Student: What is the starting design, and how does it sit on its target?

The target, UPF0235 protein DES72_00360 from Pseudomonadota: MSSLCLRPGRVKQPLWDNVWYRWIERDLELKLRVIPRSGRTEYGPVRGARLVVRVSGAPVDGKANAGLLKFLATSFACSRGSVTLVSGERSREKLVRIASPVVIPPVLRRGLKHLGG

The starting 68-residue minibinder: EDILSGLSEEERRELERAQARQVRSLMREARRGDREALEILRTVARNPGDSRPERRMRRAARRFLREQ

Backbone model:
Amino acid sequence: MSSLCLRPGRVKQPLWDNVWYRWIERDLELKLRVIPRSGRTEYGPVRGARLVVRVSGAPVDGKANAGLLKFLATSFACSRGSVTLVSGERSREKLVRIASPVVIPPVLRRGLKHLGG
Amino acid sequence: EDILSGLSEEERRELERAQARQVRSLMREARRGDREALEILRTVARNPGDSRPERRMRRAARRFLREQ
């Protein structure tokens, strides 16, 4: 327990391994699982502590990554530069950071249960 | 369960204040012709969130877009 925490104070968030998001002050980090598909880019359910996002094209293509980051920026109502791919550039399992999101998509607040979760 | 539940009440209020400031900044940039700011405001105007801050931001964004 104490070896996992830097301080005796309370941990404000669940263990990172068990959740698909964490807050770093006003910045939001998301663990994603990208499912390539033809069609539209959209949110899916949370599975295995990752938020599923369906995208067109392969997740290792630079265009597909740019499309994903644009989708997230639009969805959270922030600039494209506010969304950073932290890791997983060539992987379906990606970590992204959204600087100070203006909108939290309603589907991610209360609707995830209806998406199959 | 709710993505916001990871924030304390104080942190949530600070986020809401930061969001309000960002919306006002987006309006200023959109008036200067920033097309990205305008697209972001359209997303804010379409946000169906039910909280008082969300409704306030949505209403402000819709008003701004009508005046453009």
């Amino acid at each position: 327990m104490s070896s996992l925490c830097l301080r005796p104070g309370r941990v404000k968030q669940p263990l990172w391994d068990n959740v698909w998001y964490r807050w770093i002050e006003r910045d939001l980090e998301l663990k994603l699982r990208v499912i390539p598909r033809s069609g539209r880019t959209e949110y899916g359910p949370v599975r295995g502590a990752r938020l599923v996002v369906r995208v067109s094209g392969a997740p290792v293509d630079g265009k597909a990554n740019a499309g994903l980051l644009k989708f997230l920026a639009t969805s959270f109502a922030c600039s494209r530069g506010s969304v950073t791919l932290v890791s997983g550039e060539r992987s379906r399992e990606k970590l992204v950071r959204i600087a100070s999101p203006v909108v939290i998509p309603p589907v991610l607040r209360r609707g995830l249960k209806h998406l199959g979760g | 369960e709710d993505i916001l539940s990871g924030l304390s009440e104080e942190e949530r209020r600070e986020l809401e204040r930061a969001q309000a400031r960002q919306v006002r900044s987006l309006m200023r940039e959109a008036r200067r012709g920033d097309r990205e700011a305008l697209e972001i405001l359209r997303t804010v105007a379409r946000n169906p969130g039910d909280s008082r801050p969300e409704r306030r931001m949505r209403r402000a964004a819709r008003r701004f877009l009508r005046e453009q």

Tutor: All structures and binding outcomes here are computed predictions, not assay results. In the binder's opening loop, I3 lies against target W20, Y21, L28 and I104. Helix 1 runs past target W23 and R26 and hydrogen-bonds to the backbone of target S100 to V102. Helix 2 meets target A77, the next loop covers target V103 and P106, and binder D2 and E54 form salt bridges with target R109. This is our first reference, the best design so far, against which a step is judged.

Student: Does binding get worse or better with I3Q?

Tutor: Far better, the prediction says, so this becomes the reference. Glutamine gives up isoleucine's hydrophobic contacts and backbone hydrogen bond to target W23, and finds no steady partner. The pose shifts: binder Q22 gains target C78 and S79, and binder V23 meets target V102, whose backbone loses its bond to binder Q19. The benefit may come from this repositioning.

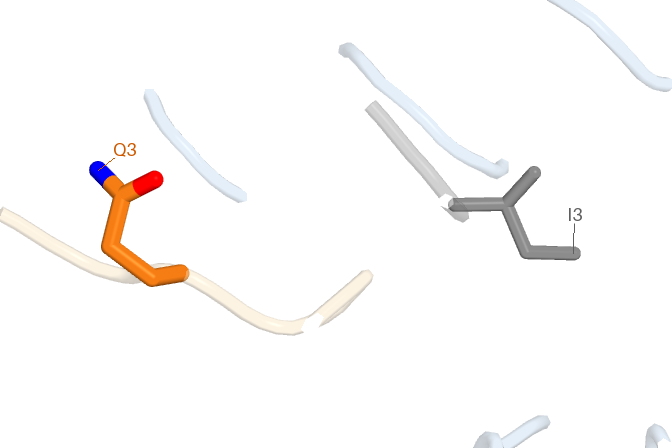
I3Q, with the old binder laid onto the new pose, old side chain gray and new orange; target residues, blue elsewhere, are too distant to draw. Throughout, dashed lines are the polar contacts of just the one model drawn; the text counts only contacts that most of the models share.

Student: Does A18V help or hurt?

Tutor: It hurts predicted binding badly. A18, in helix 1, only grazes target R26 and S100, and with valine there is no reliable pose. The extra bulk may not suit this version of the interface.

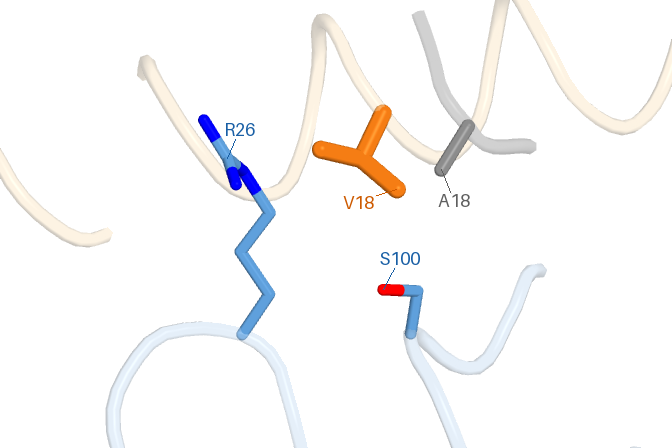
A18V beside target R26 and S100.

Student: Does G6A make the association less stable?

Tutor: Yes, it is predicted to be far less stable, with no dependable pose. G6 has no steady target contact, so contacts don't explain this. The opening loop may need glycine's backbone freedom.

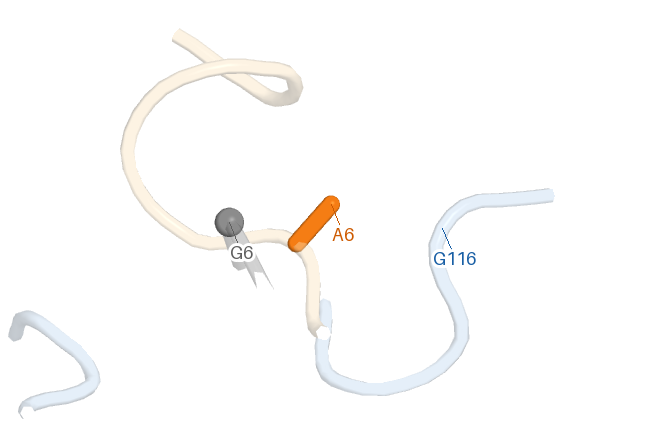
G6A with target G116.

Student: How would you tag L4E+I40T: better, worse or tie?

Tutor: Worse, by a large computed margin, and the binder cannot be placed with confidence. Loop residue L4 only brushes target Y21 and W23, while I40 in helix 2 rests on target A77. Both mutations put polar groups near nonpolar surfaces, but neither can be blamed alone.

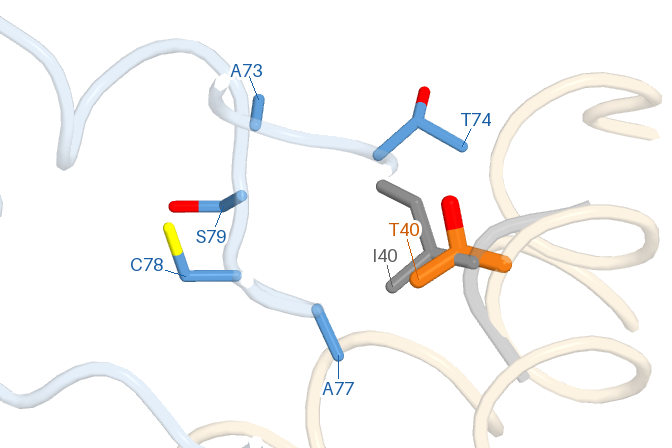
I40T, laid onto the earlier pose, near target T74, A77 and C78.

Student: Is A18V+Q22K worth it?

Tutor: Probably, yes. A gain is predicted, and both mutations enter the reference. V18 now sits against target R26 and S100. K22, also in helix 1, keeps glutamine's hydrogen bonds to the backbone of target A99 and S100 and its contact with V102, but releases target C78, S79 and S82. Binder L4 and S5 gain backbone bonds to the target, while binder V23 and T43 lose some packing. Since valine alone fares badly, lysine seems to change how it is accommodated.

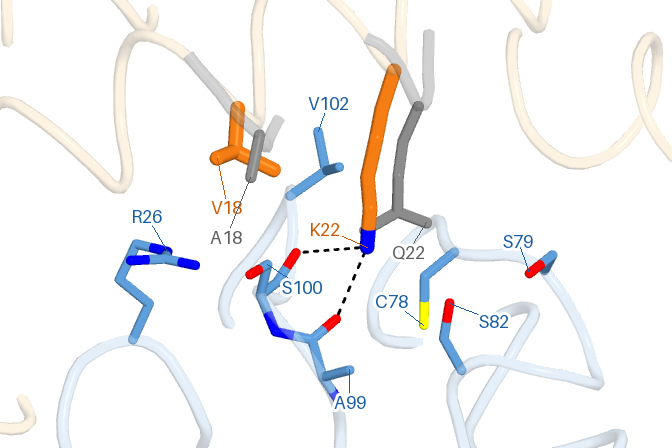
A18V+Q22K among target R26, C78, A99, S100 and V102.

Student: Is binding worse or better with N47D?

Tutor: Far worse, as modelled. In the loop after helix 2, aspartate keeps asparagine's contact with target V103 and adds a salt bridge to target R109. However, binder L4 loses its hold on target W20, Y21 and W23. A new charge pair need not be a net gain.

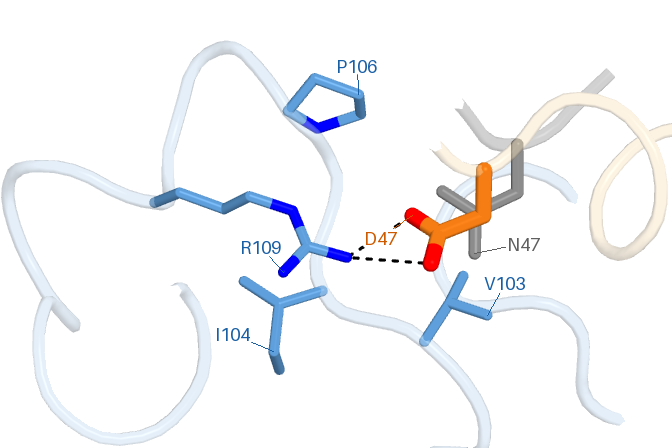
N47D near target V103, P106 and R109.

Student: Does going back with Q3I help or hurt?

Tutor: Neither, by prediction, so Q3 stays. Glutamine only skims target Y21 and R109. Isoleucine regains its original hydrophobic patch and backbone bond to target W23, but binder L4 loses its contacts there. The neighbours appear to trade places, which may cancel the benefit.

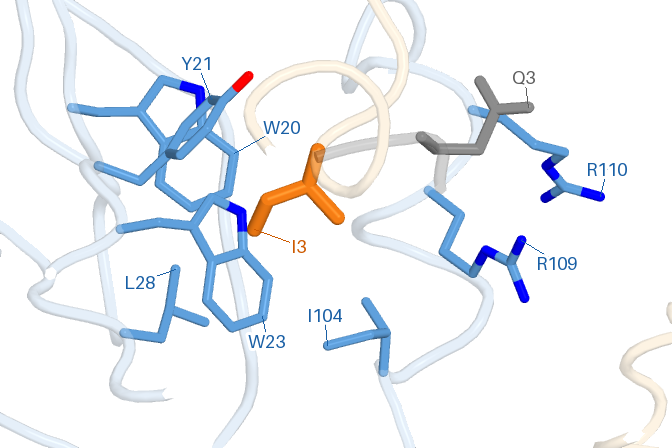
Q3I among target W20, Y21, W23, L28 and I104.

Student: Does L15M destabilize the association?

Tutor: Yes, the predicted loss is large. L15, in helix 1, nestles against target W23, R26 and S100, whereas methionine yields no trustworthy pose. The site probably prefers leucine's branched shape to a longer, more flexible chain.

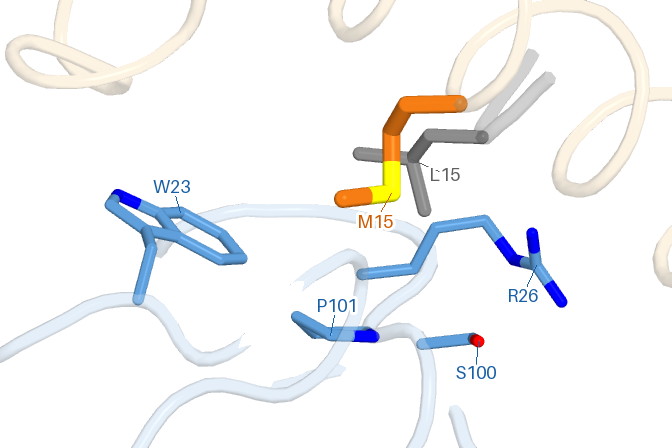
L15M beside target W23, R26 and S100.

Student: Better, worse or tie for E14Y?

Tutor: Much worse in the predictions, with no convincing pose. E14, in helix 1, lies along target R26 and forms a salt bridge with it. Tyrosine could stack on arginine but lacks the negative charge that probably matters here.

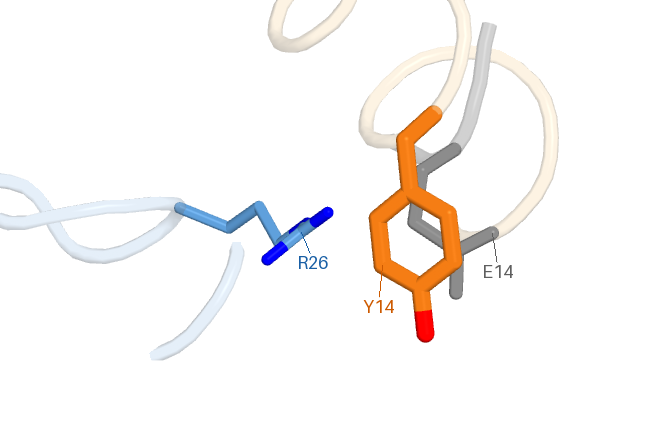
E14Y beside target R26.

Student: What about T43Q? Is it worth it?

Tutor: Probably not; binding is predicted to fall sharply, and the pose becomes uncertain. T43, in helix 2, hydrogen-bonds to the backbone of target T74 and touches target A77. Glutamine is also polar, but may be too long for that close fit.

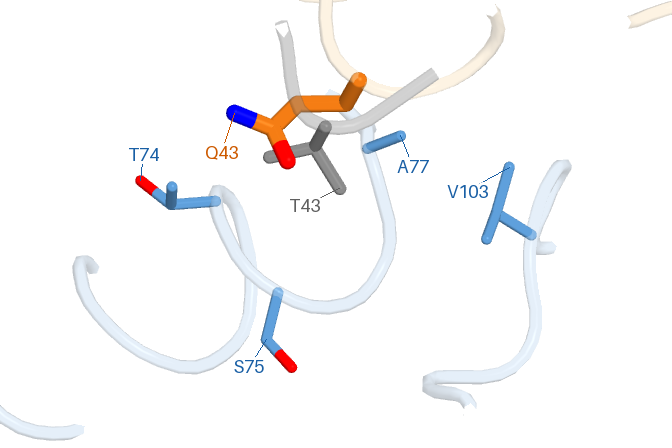
T43Q near target T74, A77 and V103.

Student: Does binding get worse or better with Q3D?

Tutor: It is expected to get far worse. Glutamine's faint contacts with target Y21 and R109 become equally faint ones with target R109 and L112. These don't explain the drop, though the loop may tolerate a negative charge poorly here.

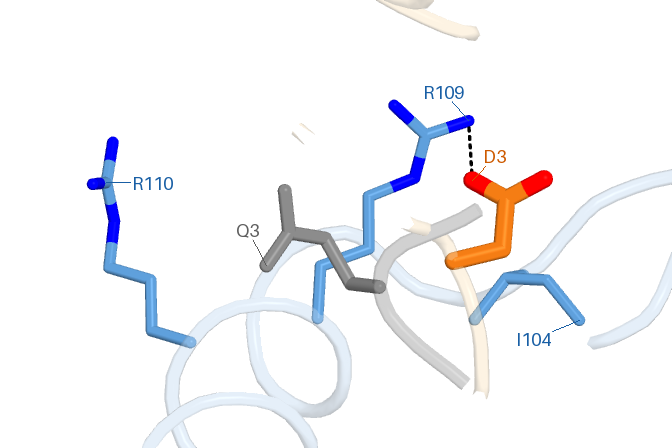
Q3D near target I104, R109 and R110.

Student: Does Q19V help or hurt?

Tutor: It hurts modelled binding greatly, leaving no reliable placement. From helix 1, Q19 hydrogen-bonds to the backbone of target P101 and leans on target V102. Valine's shorter side chain cannot make that bond, a likely cause.

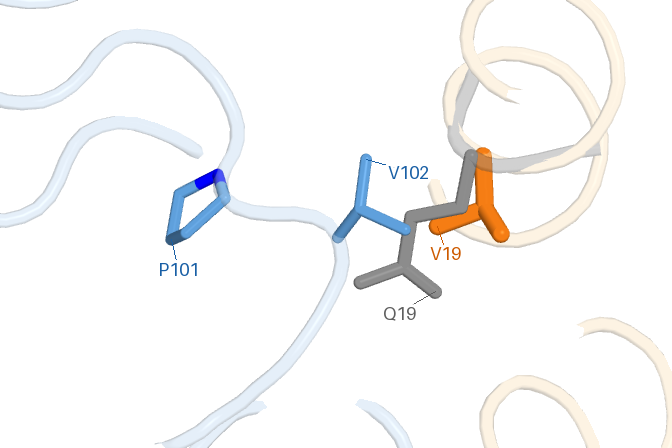
Q19V beside target P101 and V102.

Student: Does E36A make the association less stable?

Tutor: Yes, lower stability is predicted. E36, in helix 2, hardly reaches target R80, and alanine has no steady contact. Opposite charges attract without close packing, which may be what is lost.

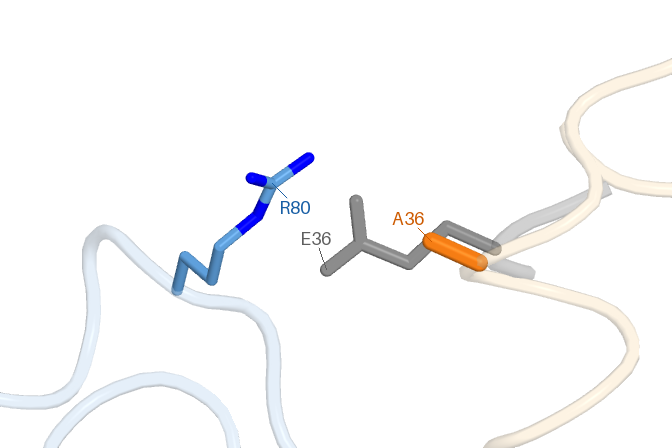
E36A near target R80.

Student: Which tag fits L26F: better, worse or tie?

Tutor: Better, as computed, and it joins the reference. In helix 1, leucine only brushes target A77, while phenylalanine settles against target C78, perhaps filling spare room. Binder E39 and T43 gain packing against target T74 and V103 respectively, although binder L4 and S5 lose their backbone bonds to the target.

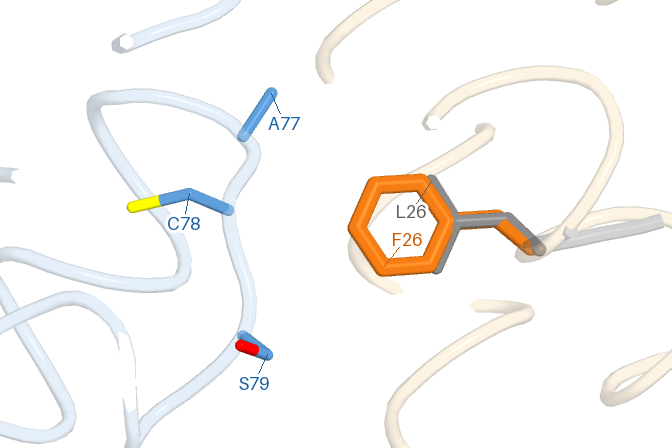
L26F beside target A77, C78 and S79.

Student: Would L4F be worth making?

Tutor: Not for binding; little change is expected, so L4 stays. Leucine now only grazes target Y21. Phenylalanine reaches target W20, Y21, L28 and I104, and the loop gains backbone bonds to target Y21 and W23. The cost of ordering a loose end might offset these contacts.

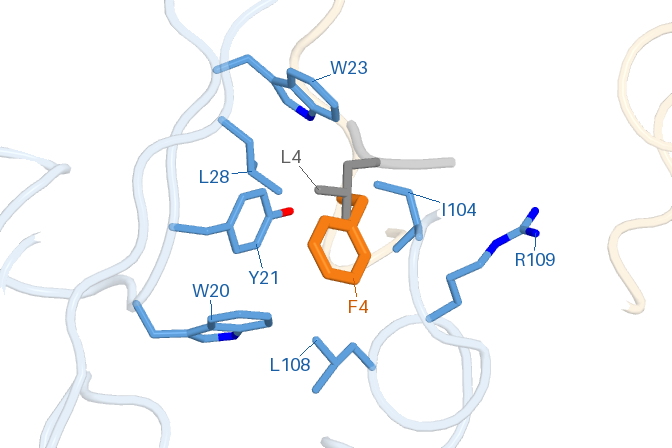
L4F among target W20, Y21, W23, L28 and I104.

Student: Is binding worse or better with D2N?

Tutor: Most likely neither, going by the prediction, so D2 stays. Neither side chain steadily contacts the target from this loop position, so the charge seems to matter little.

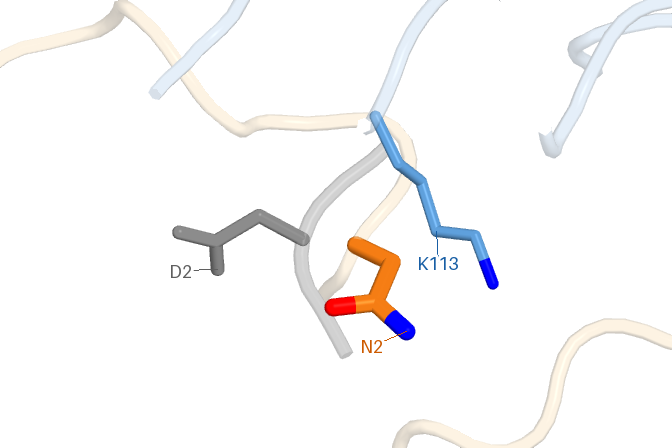
D2N with target K113.

Student: Does E11L help or hurt?

Tutor: Neither; predicted binding is about the same, and E11 stays. In helix 1, glutamate lightly touches target E25 and R26, while leucine rests against target E25. Nonpolar contact with a charged residue probably offers little.

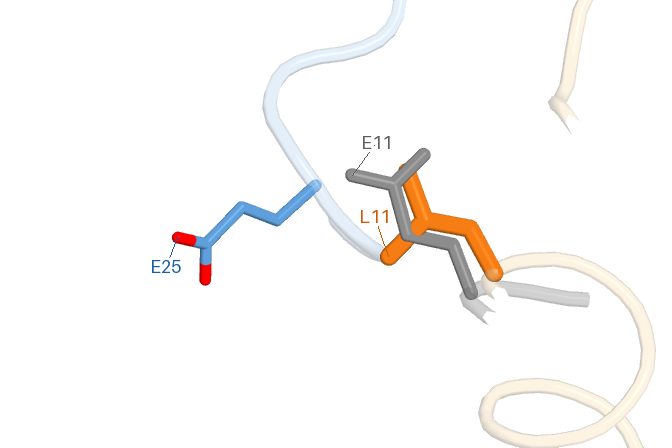
E11L beside target E25.

Student: Which design is best overall?

Tutor: The one carrying I3Q+A18V+Q22K+L26F. It is predicted to bind far better than the start, with a confidently modelled interface.

Its sequence: EDQLSGLSEEERRELERVQARKVRSFMREARRGDREALEILRTVARNPGDSRPERRMRRAARRFLREQ

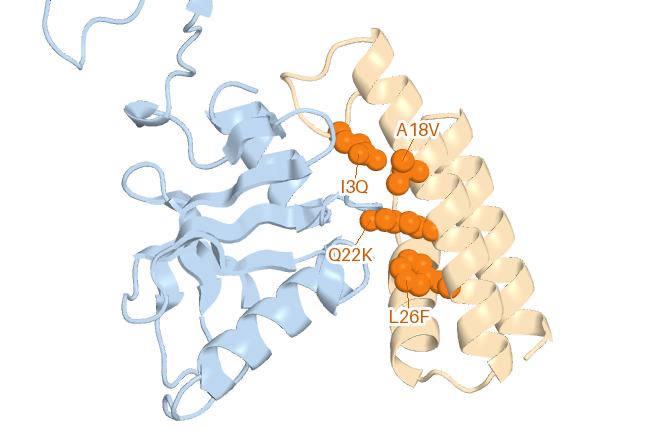
The final complex, target pale blue and binder pale orange, with I3Q, A18V, Q22K and L26F as orange spheres.

Student: What does this target want from a binder?

Tutor: The predictions favor a closely fitted helix 1: acidic E14 for target R26, branched L15 against target W23, and long hydrogen-bond donors, Q19 and K22, for the backbone of target A99 to P101. They also favor aromatic F26 on target C78, and V18 when K22 accompanies it.

On helix 2, they favor short, polar T43 by target T74 and acidic E36 near target R80. Binder I40, N47, P48 and M57 cover target A77, V103, P106 and V102 respectively, and binder E54 pairs with target R109.

They argue against replacing binder G6 with alanine, putting aspartate at binder positions 3 or 47, lengthening the side chains at 15 or 43, or removing the charge at 14 or the amide at 19. Extra hydrophobic contact from the binder's opening loop brings no predicted gain.